The target was the YdhG-like domain-containing protein from Eubacteriales.

Target sequence: MVHVTLTERIPEVPRITTVDAYIAEYNGDIQERLKKLRKLILDCSPDITEKISWGMPTFVLRGNLVHFSAQKRHIGFHPAPSAIEAFTSRLSGYKYSKGTVQFPNDKPIPYDLVREMVQFRVLENTAKGKRTEVL

Starting binder sequence: QERRRRREEVIEKARLFLIMAEEILKDPDADEDDKRFQRNILYYMIAELEELLAEGDEGREEIEALIEKAKRYLRRLQ

In silico complex, binder last:
Amino acid sequence: MVHVTLTERIPEVPRITTVDAYIAEYNGDIQERLKKLRKLILDCSPDITEKISWGMPTFVLRGNLVHFSAQKRHIGFHPAPSAIEAFTSRLSGYKYSKGTVQFPNDKPIPYDLVREMVQFRVLENTAKGKRTEVL
Amino acid sequence: QERRRRREEVIEKARLFLIMAEEILKDPDADEDDKRFQRNILYYMIAELEELLAEGDEGREEIEALIEKAKRYLRRLQ
Repeated sequence: MVHVTLTERIPEVPRITTVDAYIAEYNGDIQERLKKLRKLILDCSPDITEKISWGMPTFVLRGNLVHFSAQKRHIGFHPAPSAIEAFTSRLSGYKYSKGTVQFPNDKPIPYDLVREMVQFRVLENTAKGKRTEVL
Repeated sequence: QERRRRREEVIEKARLFLIMAEEILKDPDADEDDKRFQRNILYYMIAELEELLAEGDEGREEIEALIEKAKRYLRRLQ
């Protein structure tokens, strides 16, 4: 169940503060998809950490890495514009935009493609910080 | 430096999700659940951008523009 607020005011602190708790709000196939995405993302580097930011699972490696979100009819995968641009030729079967791709609940998630996109983002973020690693 | 890095990360995230919100506004197939998800993101975004303004003046003009755009999109998603 996604936490939803319908007011113009700033939402109060959300009750879901961990990725475990986020995933626990779902069941069945959707929950399994979320578990697989989480594991796959974390497996791309031991330096990746996770949190809930703006109500969704957020993965961090020297800055924002990727996010995902469970929505009514799809899971949104948010790997940033650079990853969408780099992998456009392999996204034609999915609804995607500048920084987001949608994985419909009634189609398989292309986990190998997701892994490659996350690995691309890991290399990007790691390269950005490489000059300071010696310190 | 840490405050500047956080500010840059929040601004980058705001730009990303404003694009997503605009796409939902243009999508004839978007339903109430799609719109509710976007409204929730925009509420969080505005809150964090306003915190950045309270913390200092760096990037104020851009942050204010992002807040105004987020508020405009939020009104259209009602």

All structures and outcomes described here were computed, and none has been tested in the laboratory.

In the first candidate, D33→Q/Y43→F was predicted to weaken binding. Both positions lay in the binder's second helix. D33 had formed a salt bridge with the target's K72, whereas the neutral glutamine only rested against that lysine. Y43 had packed against the target's R9, and phenylalanine reached L6 and I10 as well, while the binder's L16 picked up the target's P81. The lost charge pair may have outweighed this extra packing, although the two mutations could not be judged separately. The starting design remained the running best.

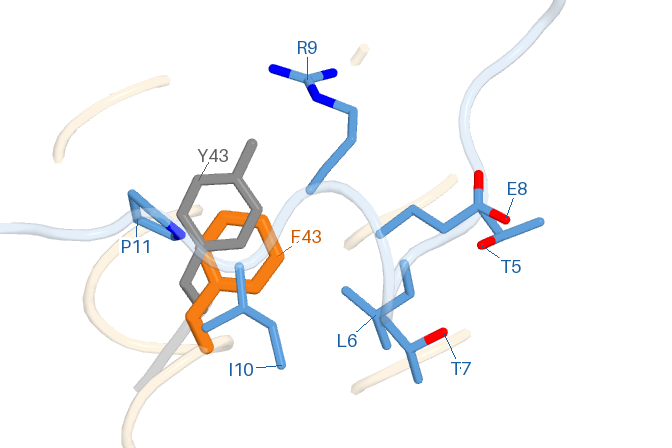
The binder's Y43→F near the target's L6, R9 and I10, with the old side chain in gray, the new one in orange and target residues in blue. These views use one predicted model apiece and draw its polar contacts as dashes; some don't hold up in repeat predictions, and the text doesn't count them.

Under the A14→V/E48→K variant, the modelled interaction with the target was strongly disfavoured. The binder's E48, in the second helix, had made a hydrogen bond to the target's W54. Lysine only grazed that tryptophan, as did both alanine and valine at position 14 in the first helix. The binder also shifted, losing contacts with the target's G63, H78 and S97 while gaining one with P81. A carboxylate can accept a hydrogen bond from an indole NH and a lysine cannot, which offered one explanation, though the bulkier valine may have contributed. The pair was discarded.

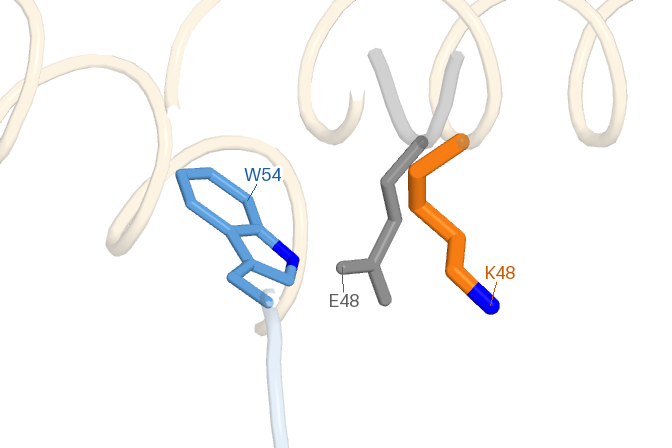
The binder's E48→K beside the target's W54.

With K13→V, predicted affinity went down. From the binder's first helix, K13 had lain along the target's W54 and H67 and made a hydrogen bond to S53. Valine still met both rings and also touched the target's N64, but it could not supply the hydrogen bond. A short, branched side chain was probably a poor substitute for the reach of lysine, and K13 stayed.

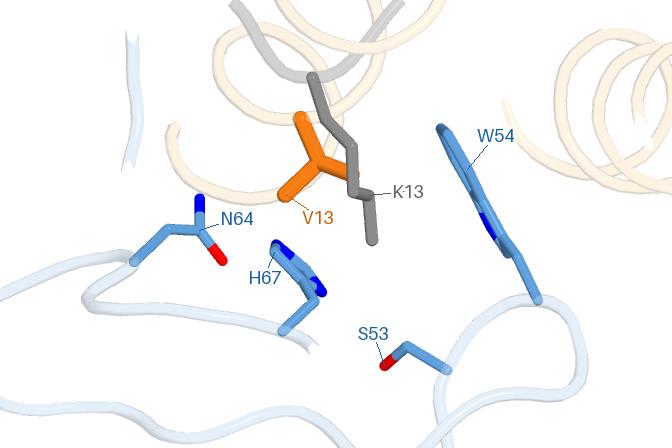
The binder's K13→V among the target's S53, W54, N64 and H67.

R36→L had essentially no effect on predicted binding. Neither side chain at this position in the binder's second helix held a steady contact with the target. Exchanging a charge for a hydrophobic group offered little when there was nothing to bury it against, and the running best was unchanged.

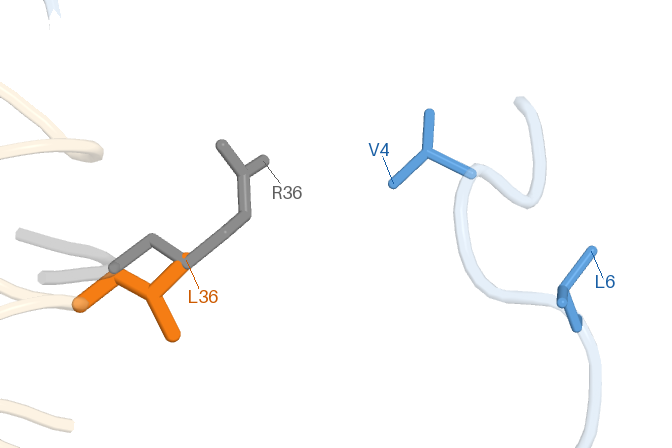
The binder's R36→L, shown with the target's V4 and L6.

Under the D34→N/Q78→H variant, the computed interaction was about the same. In the binder's second helix, aspartate and asparagine alike only brushed the target's Q71 and H74. At the binder's C-terminus, Q78 had lacked a stable partner, and histidine made just a glancing contact with the target's T7. Such marginal contacts seemed to count for little, and neither mutation was kept.

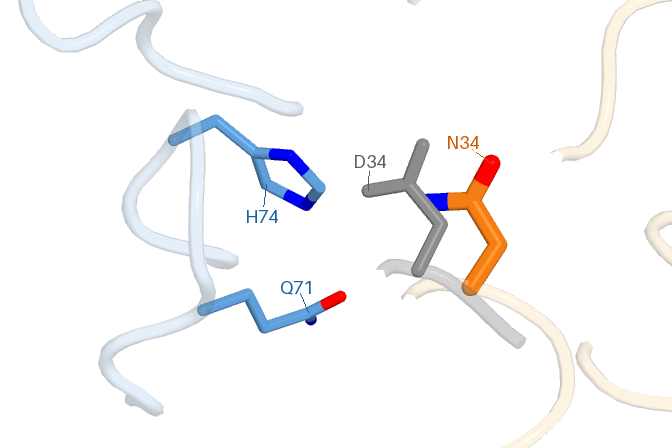
The binder's D34→N near the target's Q71 and H74.

For V10→A, predicted affinity stayed level. This residue in the binder's first helix sat at the fringe of the target's W54 both before and after, so trimming it removed little packing. A hydrogen bond appeared elsewhere, between the binder's E23 and the backbone of the target's K98, without an evident benefit. Valine was retained.

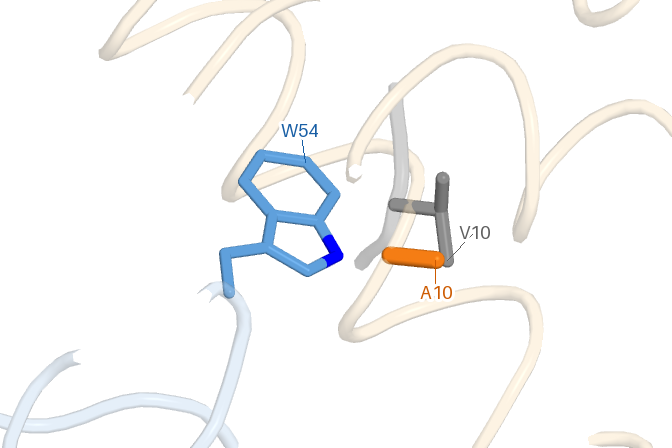
The binder's V10→A beside the target's W54.

I19→L was predicted to improve binding. Either residue, in the binder's first helix, packed against the target's K98, so the contacts did not explain the gain. Leucine branches farther from the backbone than isoleucine and is generally more comfortable in a helix, which may have helped. This candidate became the running best, and L19 was carried forward.

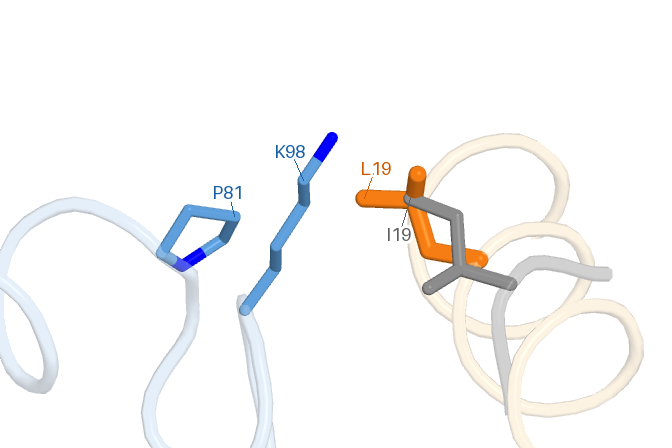
The binder's I19→L near the target's P81 and K98.

Under the Y43→D variant, the modelled interaction was largely unaffected. In the running best, this tyrosine of the binder's second helix leaned on the target's P11, whereas the short, charged aspartate found no lasting partner. That a whole aromatic ring could go so cheaply suggested that its contact with the target's N-terminal stretch was dispensable. With nothing gained, Y43 stayed.

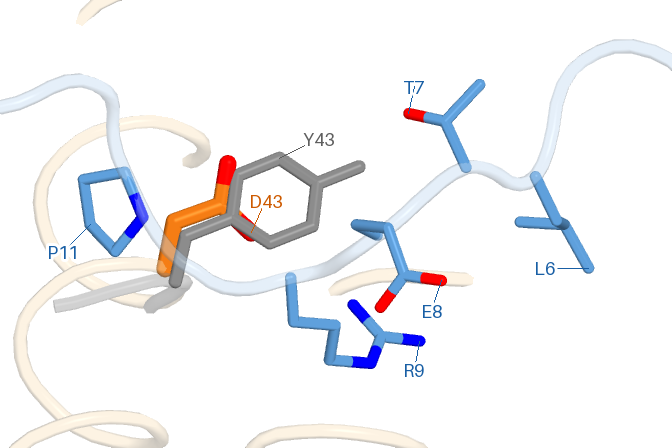
The binder's Y43→D beside the target's L6, R9 and P11.

With E9→Y/K13→L, both in the binder's first helix, predicted affinity fell sharply. E9 had packed against the target's G63 and hydrogen-bonded to its backbone, while its own backbone bonded to N64. Tyrosine gave up those bonds, instead resting on N64 and hydrogen-bonding to the target's H67. Leucine at 13 kept the packing on W54 and H67 but lost the bond to S53, and the binder's F17 came away from H67. The large tyrosine may have disturbed the fit around that histidine, or leucine may have lacked the reach of lysine. Neither was adopted.

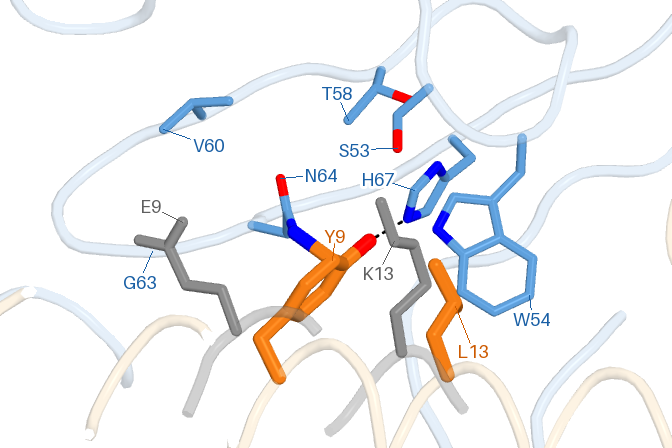
The binder's E9→Y/K13→L among the target's S53, W54, G63, N64 and H67.

K13→Y/F17→L was predicted to weaken binding greatly. In the binder's first helix, F17 had lain against the target's W54, M56, H67 and H78, and of these leucine reached only W54. Tyrosine at 13 still packed on W54 and H67 but made no bond to S53. The binder's V10 gained contact with W54, but E48 lost its hydrogen bond to that residue, I41 left the target's M56, and E9 lost its backbone bond to N64. A broad, flat ring at 17 probably suited this largely aromatic patch better than leucine, though the tyrosine could have shared the blame. The running best stood.

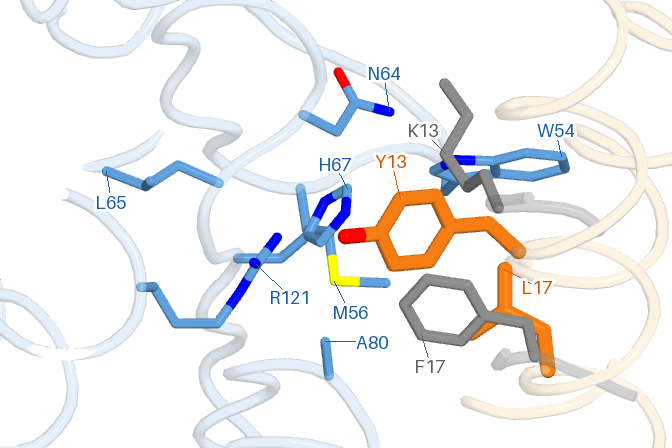
The binder's K13→Y/F17→L with the target's W54, M56 and H67.

Under the E12→D/M20→I variant, the computed interaction was favoured. Both mutations lay in the binder's first helix. E12 had scarcely reached the target's N64, but the shorter aspartate made a hydrogen bond to it. Isoleucine at 20 kept methionine's packing against the target's H78 and added T100. Meanwhile, the binder's D33 traded its salt bridge with the target's K72 for a bond to that residue's backbone. A better placed carboxylate and a snugger hydrophobic side chain were both plausible causes, and the pair entered the running best together.

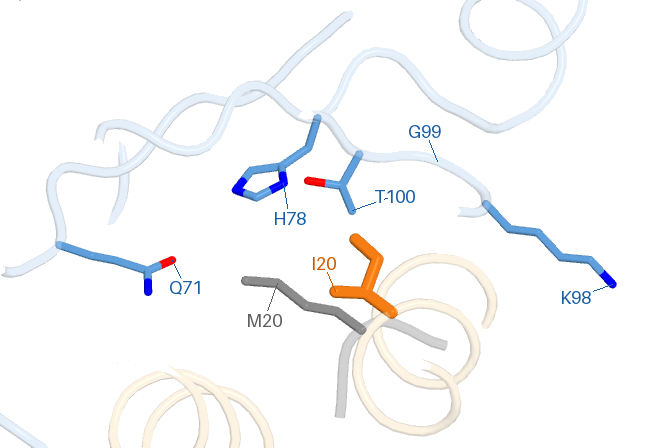
The binder's M20→I near the target's H78, G99 and T100.

For I20→V/I41→R, predicted affinity hardly moved. The smaller valine in the binder's first helix held on to the target's T100 but no longer reached H78. In the second helix, arginine packed against the target's W54 and M56 as isoleucine had, presumably using the nonpolar stem of its side chain. The binder's D33 returned to its salt bridge with K72 in place of the backbone bond, and Y44 lost touch with the target's G55. The changes were either mild or offsetting, and both isoleucines were retained.

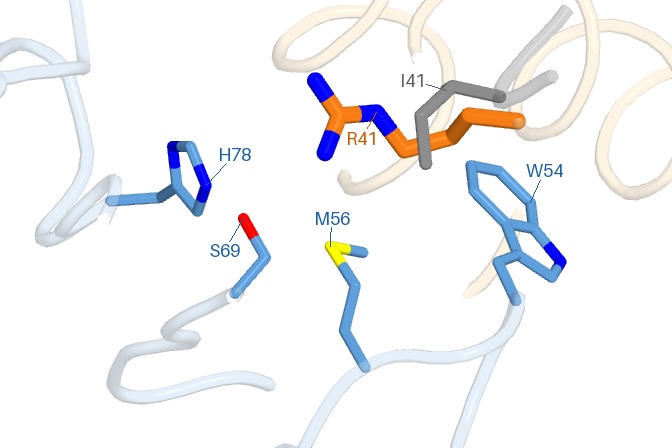
The binder's I41→R among the target's W54, M56, S69 and H78.

E9→L had no appreciable effect on predicted binding. In the running best, this glutamate of the binder's first helix formed a salt bridge with the target's K51. Leucine gave that up but packed on the target's G63 and N64 and preserved the backbone hydrogen bond to N64. Elsewhere, the binder's I41 lost contact with M56. The charge at position 9 thus appeared optional, but E9 was left in place.

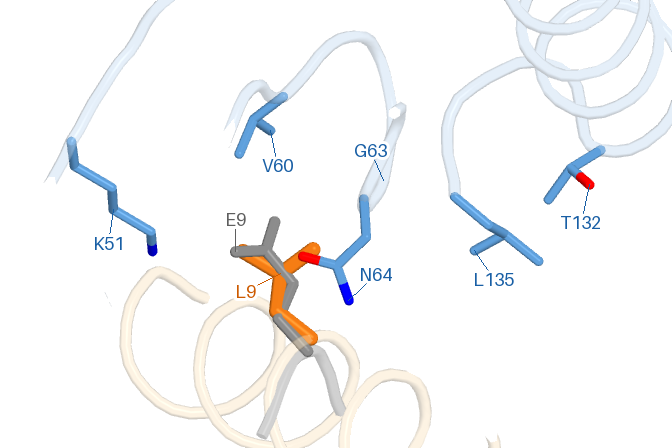
The binder's E9→L near the target's K51, G63 and N64.

Under the E9→S/D27→L variant, the modelled interaction was again little changed. Serine lost the salt bridge to the target's K51 and the packing on G63, but kept the backbone bond to N64 and added a hydrogen bond through its side chain. In the loop after the binder's first helix, leucine abandoned the salt bridge from D27 to the target's K95, and the binder's D33 also lost its bond to the K72 backbone. Charge pairs open to water often contribute little, which may explain this tolerance. Neither mutation was carried forward.

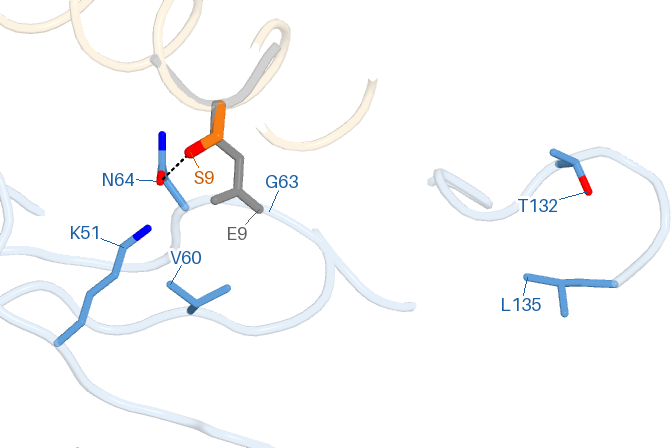
The binder's E9→S near the target's K51, G63 and N64.

With E2→Y, predicted affinity was flat. At the very start of the binder's first helix, neither glutamate nor tyrosine engaged the target in a sustained way. The new ring apparently had no surface to settle on, and the running best kept E2.

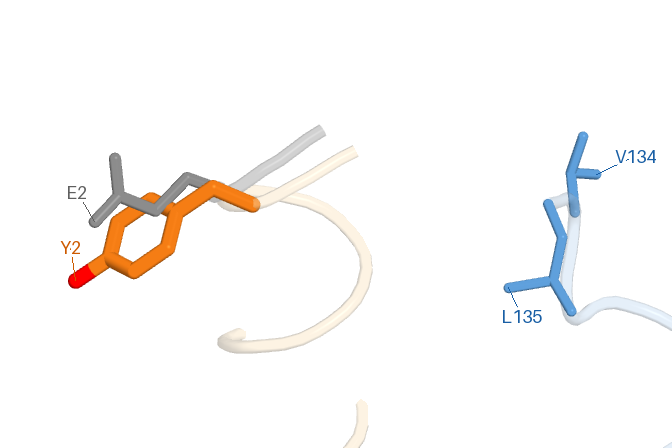
The binder's E2→Y, shown with the target's V134 and L135.

A14→G/E48→D was predicted to leave binding about the same. Glycine in the binder's first helix, like alanine, had only slight contact with the target's W54. Aspartate in the second helix preserved the hydrogen bond to W54 despite being shorter, and the binder's E9 gained packing against N64. Set beside A14→V/E48→K, this was consistent with a preference for an acceptor at 48, a small residue at 14, or both. The pair was not adopted.

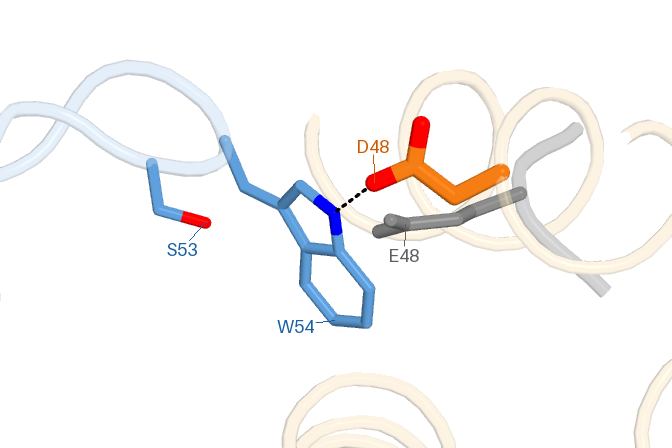
The binder's E48→D beside the target's S53 and W54.

Under the K13→M/F37→H variant, the computed interaction was favoured. Methionine in the binder's first helix gave up lysine's hydrogen bond to the target's S53, but packed across S53, W54, M56 and H67. Long and unbranched like lysine, it could probably fill this site without bringing a charge into it. In the second helix, F37 had rested on the target's S69 and Q71, and histidine stayed against Q71 while hydrogen-bonding to S69, as suited a polar patch. The binder's D33 and D34 also gained hydrogen bonds to Q71, and E9 packed on N64, though Y44 left G55. The credit could not be divided, and both mutations joined the running best.

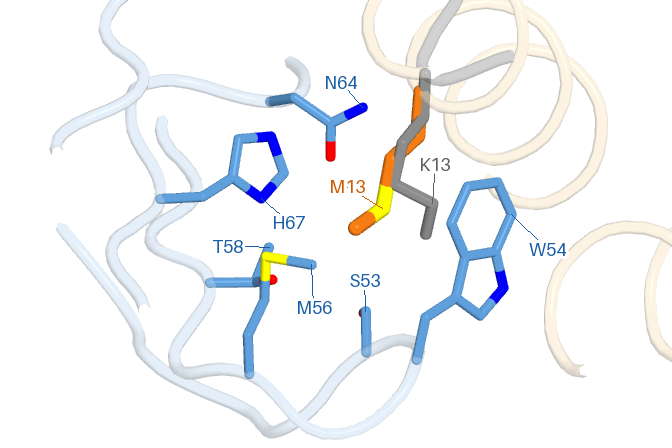
The binder's K13→M among the target's S53, W54, M56 and H67.

For L16→T/H37→G, predicted affinity dropped steeply. L16, in the binder's first helix, had covered the target's G99, whereas threonine met T100 instead. Glycine in the second helix lost the hydrogen bond to S69 and the packing on Q71. The binder shifted, with E9 parting from the target's K51 and G63 and D12 losing its bond to N64. New contacts from the binder's V10 to W54 and E23 to K95 came with an unfavourable approach of its R5 to the target's like-charged K128. Shrinking a side chain on each helix, in both cases to a poorer helix former, probably unseated the binder, and the pair was discarded.

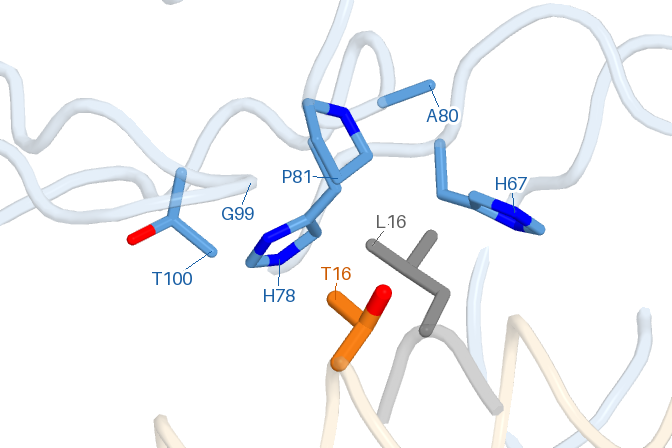
The binder's L16→T near the target's P81, G99 and T100.

M13→P was predicted to weaken binding. Proline kept contact with the target's W54 and touched N64, but no longer reached S53, M56 or H67. The binder's E9 lost its packing on N64, D12 lost its hydrogen bond there, and I46 came away from the target's L6. Besides being short, proline lacks the backbone NH that a helix uses, so it may also have distorted the binder's first helix. M13 was retained.

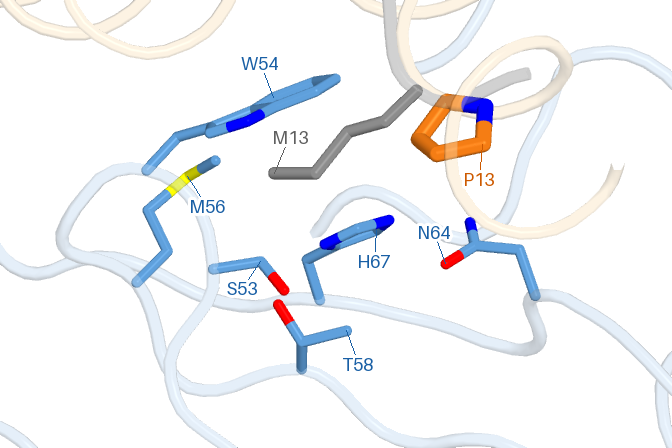
The binder's M13→P among the target's S53, W54, M56, N64 and H67.

The best design overall therefore carried E12→D/K13→M/I19→L/M20→I/F37→H. It was predicted to bind far better than the starting design, and its interface was modelled with confidence.

Final binder sequence: QERRRRREEVIDMARLFLLIAEEILKDPDADEDDKRHQRNILYYMIAELEELLAEGDEGREEIEALIEKAKRYLRRLQ

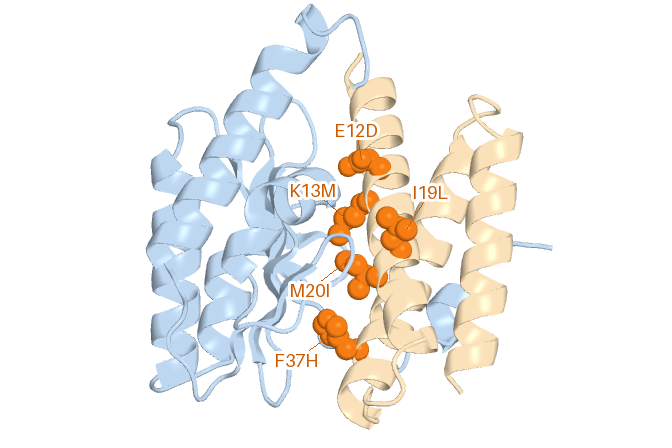
The whole final complex, with the target in pale blue, the binder in pale orange and the side chains that differ from the start as orange spheres.

Taken together, the predictions favoured a binder that covered the target's W54, M56, H67 and H78 with hydrophobic side chains. On the binder's first helix, this meant a long, unbranched residue at 13, with methionine in the best design, and an aromatic ring at 17. Leucine at 16 and isoleucine at 20 extended the packing to the target's G99 and T100, and leucine was preferred to isoleucine at 19. From the second helix, I41 met the target's M56 while Y44 and M45 lay against W54, although those two were never varied.

Around this core, the predictions favoured well-placed polar groups on the binder: aspartate at 12 for the target's N64, histidine at 37 for S69 and Q71, aspartate at 33 for Q71 and K72, and a carboxylate at 48 for W54. These preferences, like those for M13, L16, F17 and I20, rested on paired mutations and were less certain individually. The binder's positions 2, 10, 36 and 43 tolerated substitution, and the salt bridges from 9 and 27 appeared expendable. The predictions argued most directly against valine or proline at 13. They also cautioned against the combinations that shrank the side chains at 16, 17 or 37, put tyrosine at 9 or 13, or reversed the charge at 48.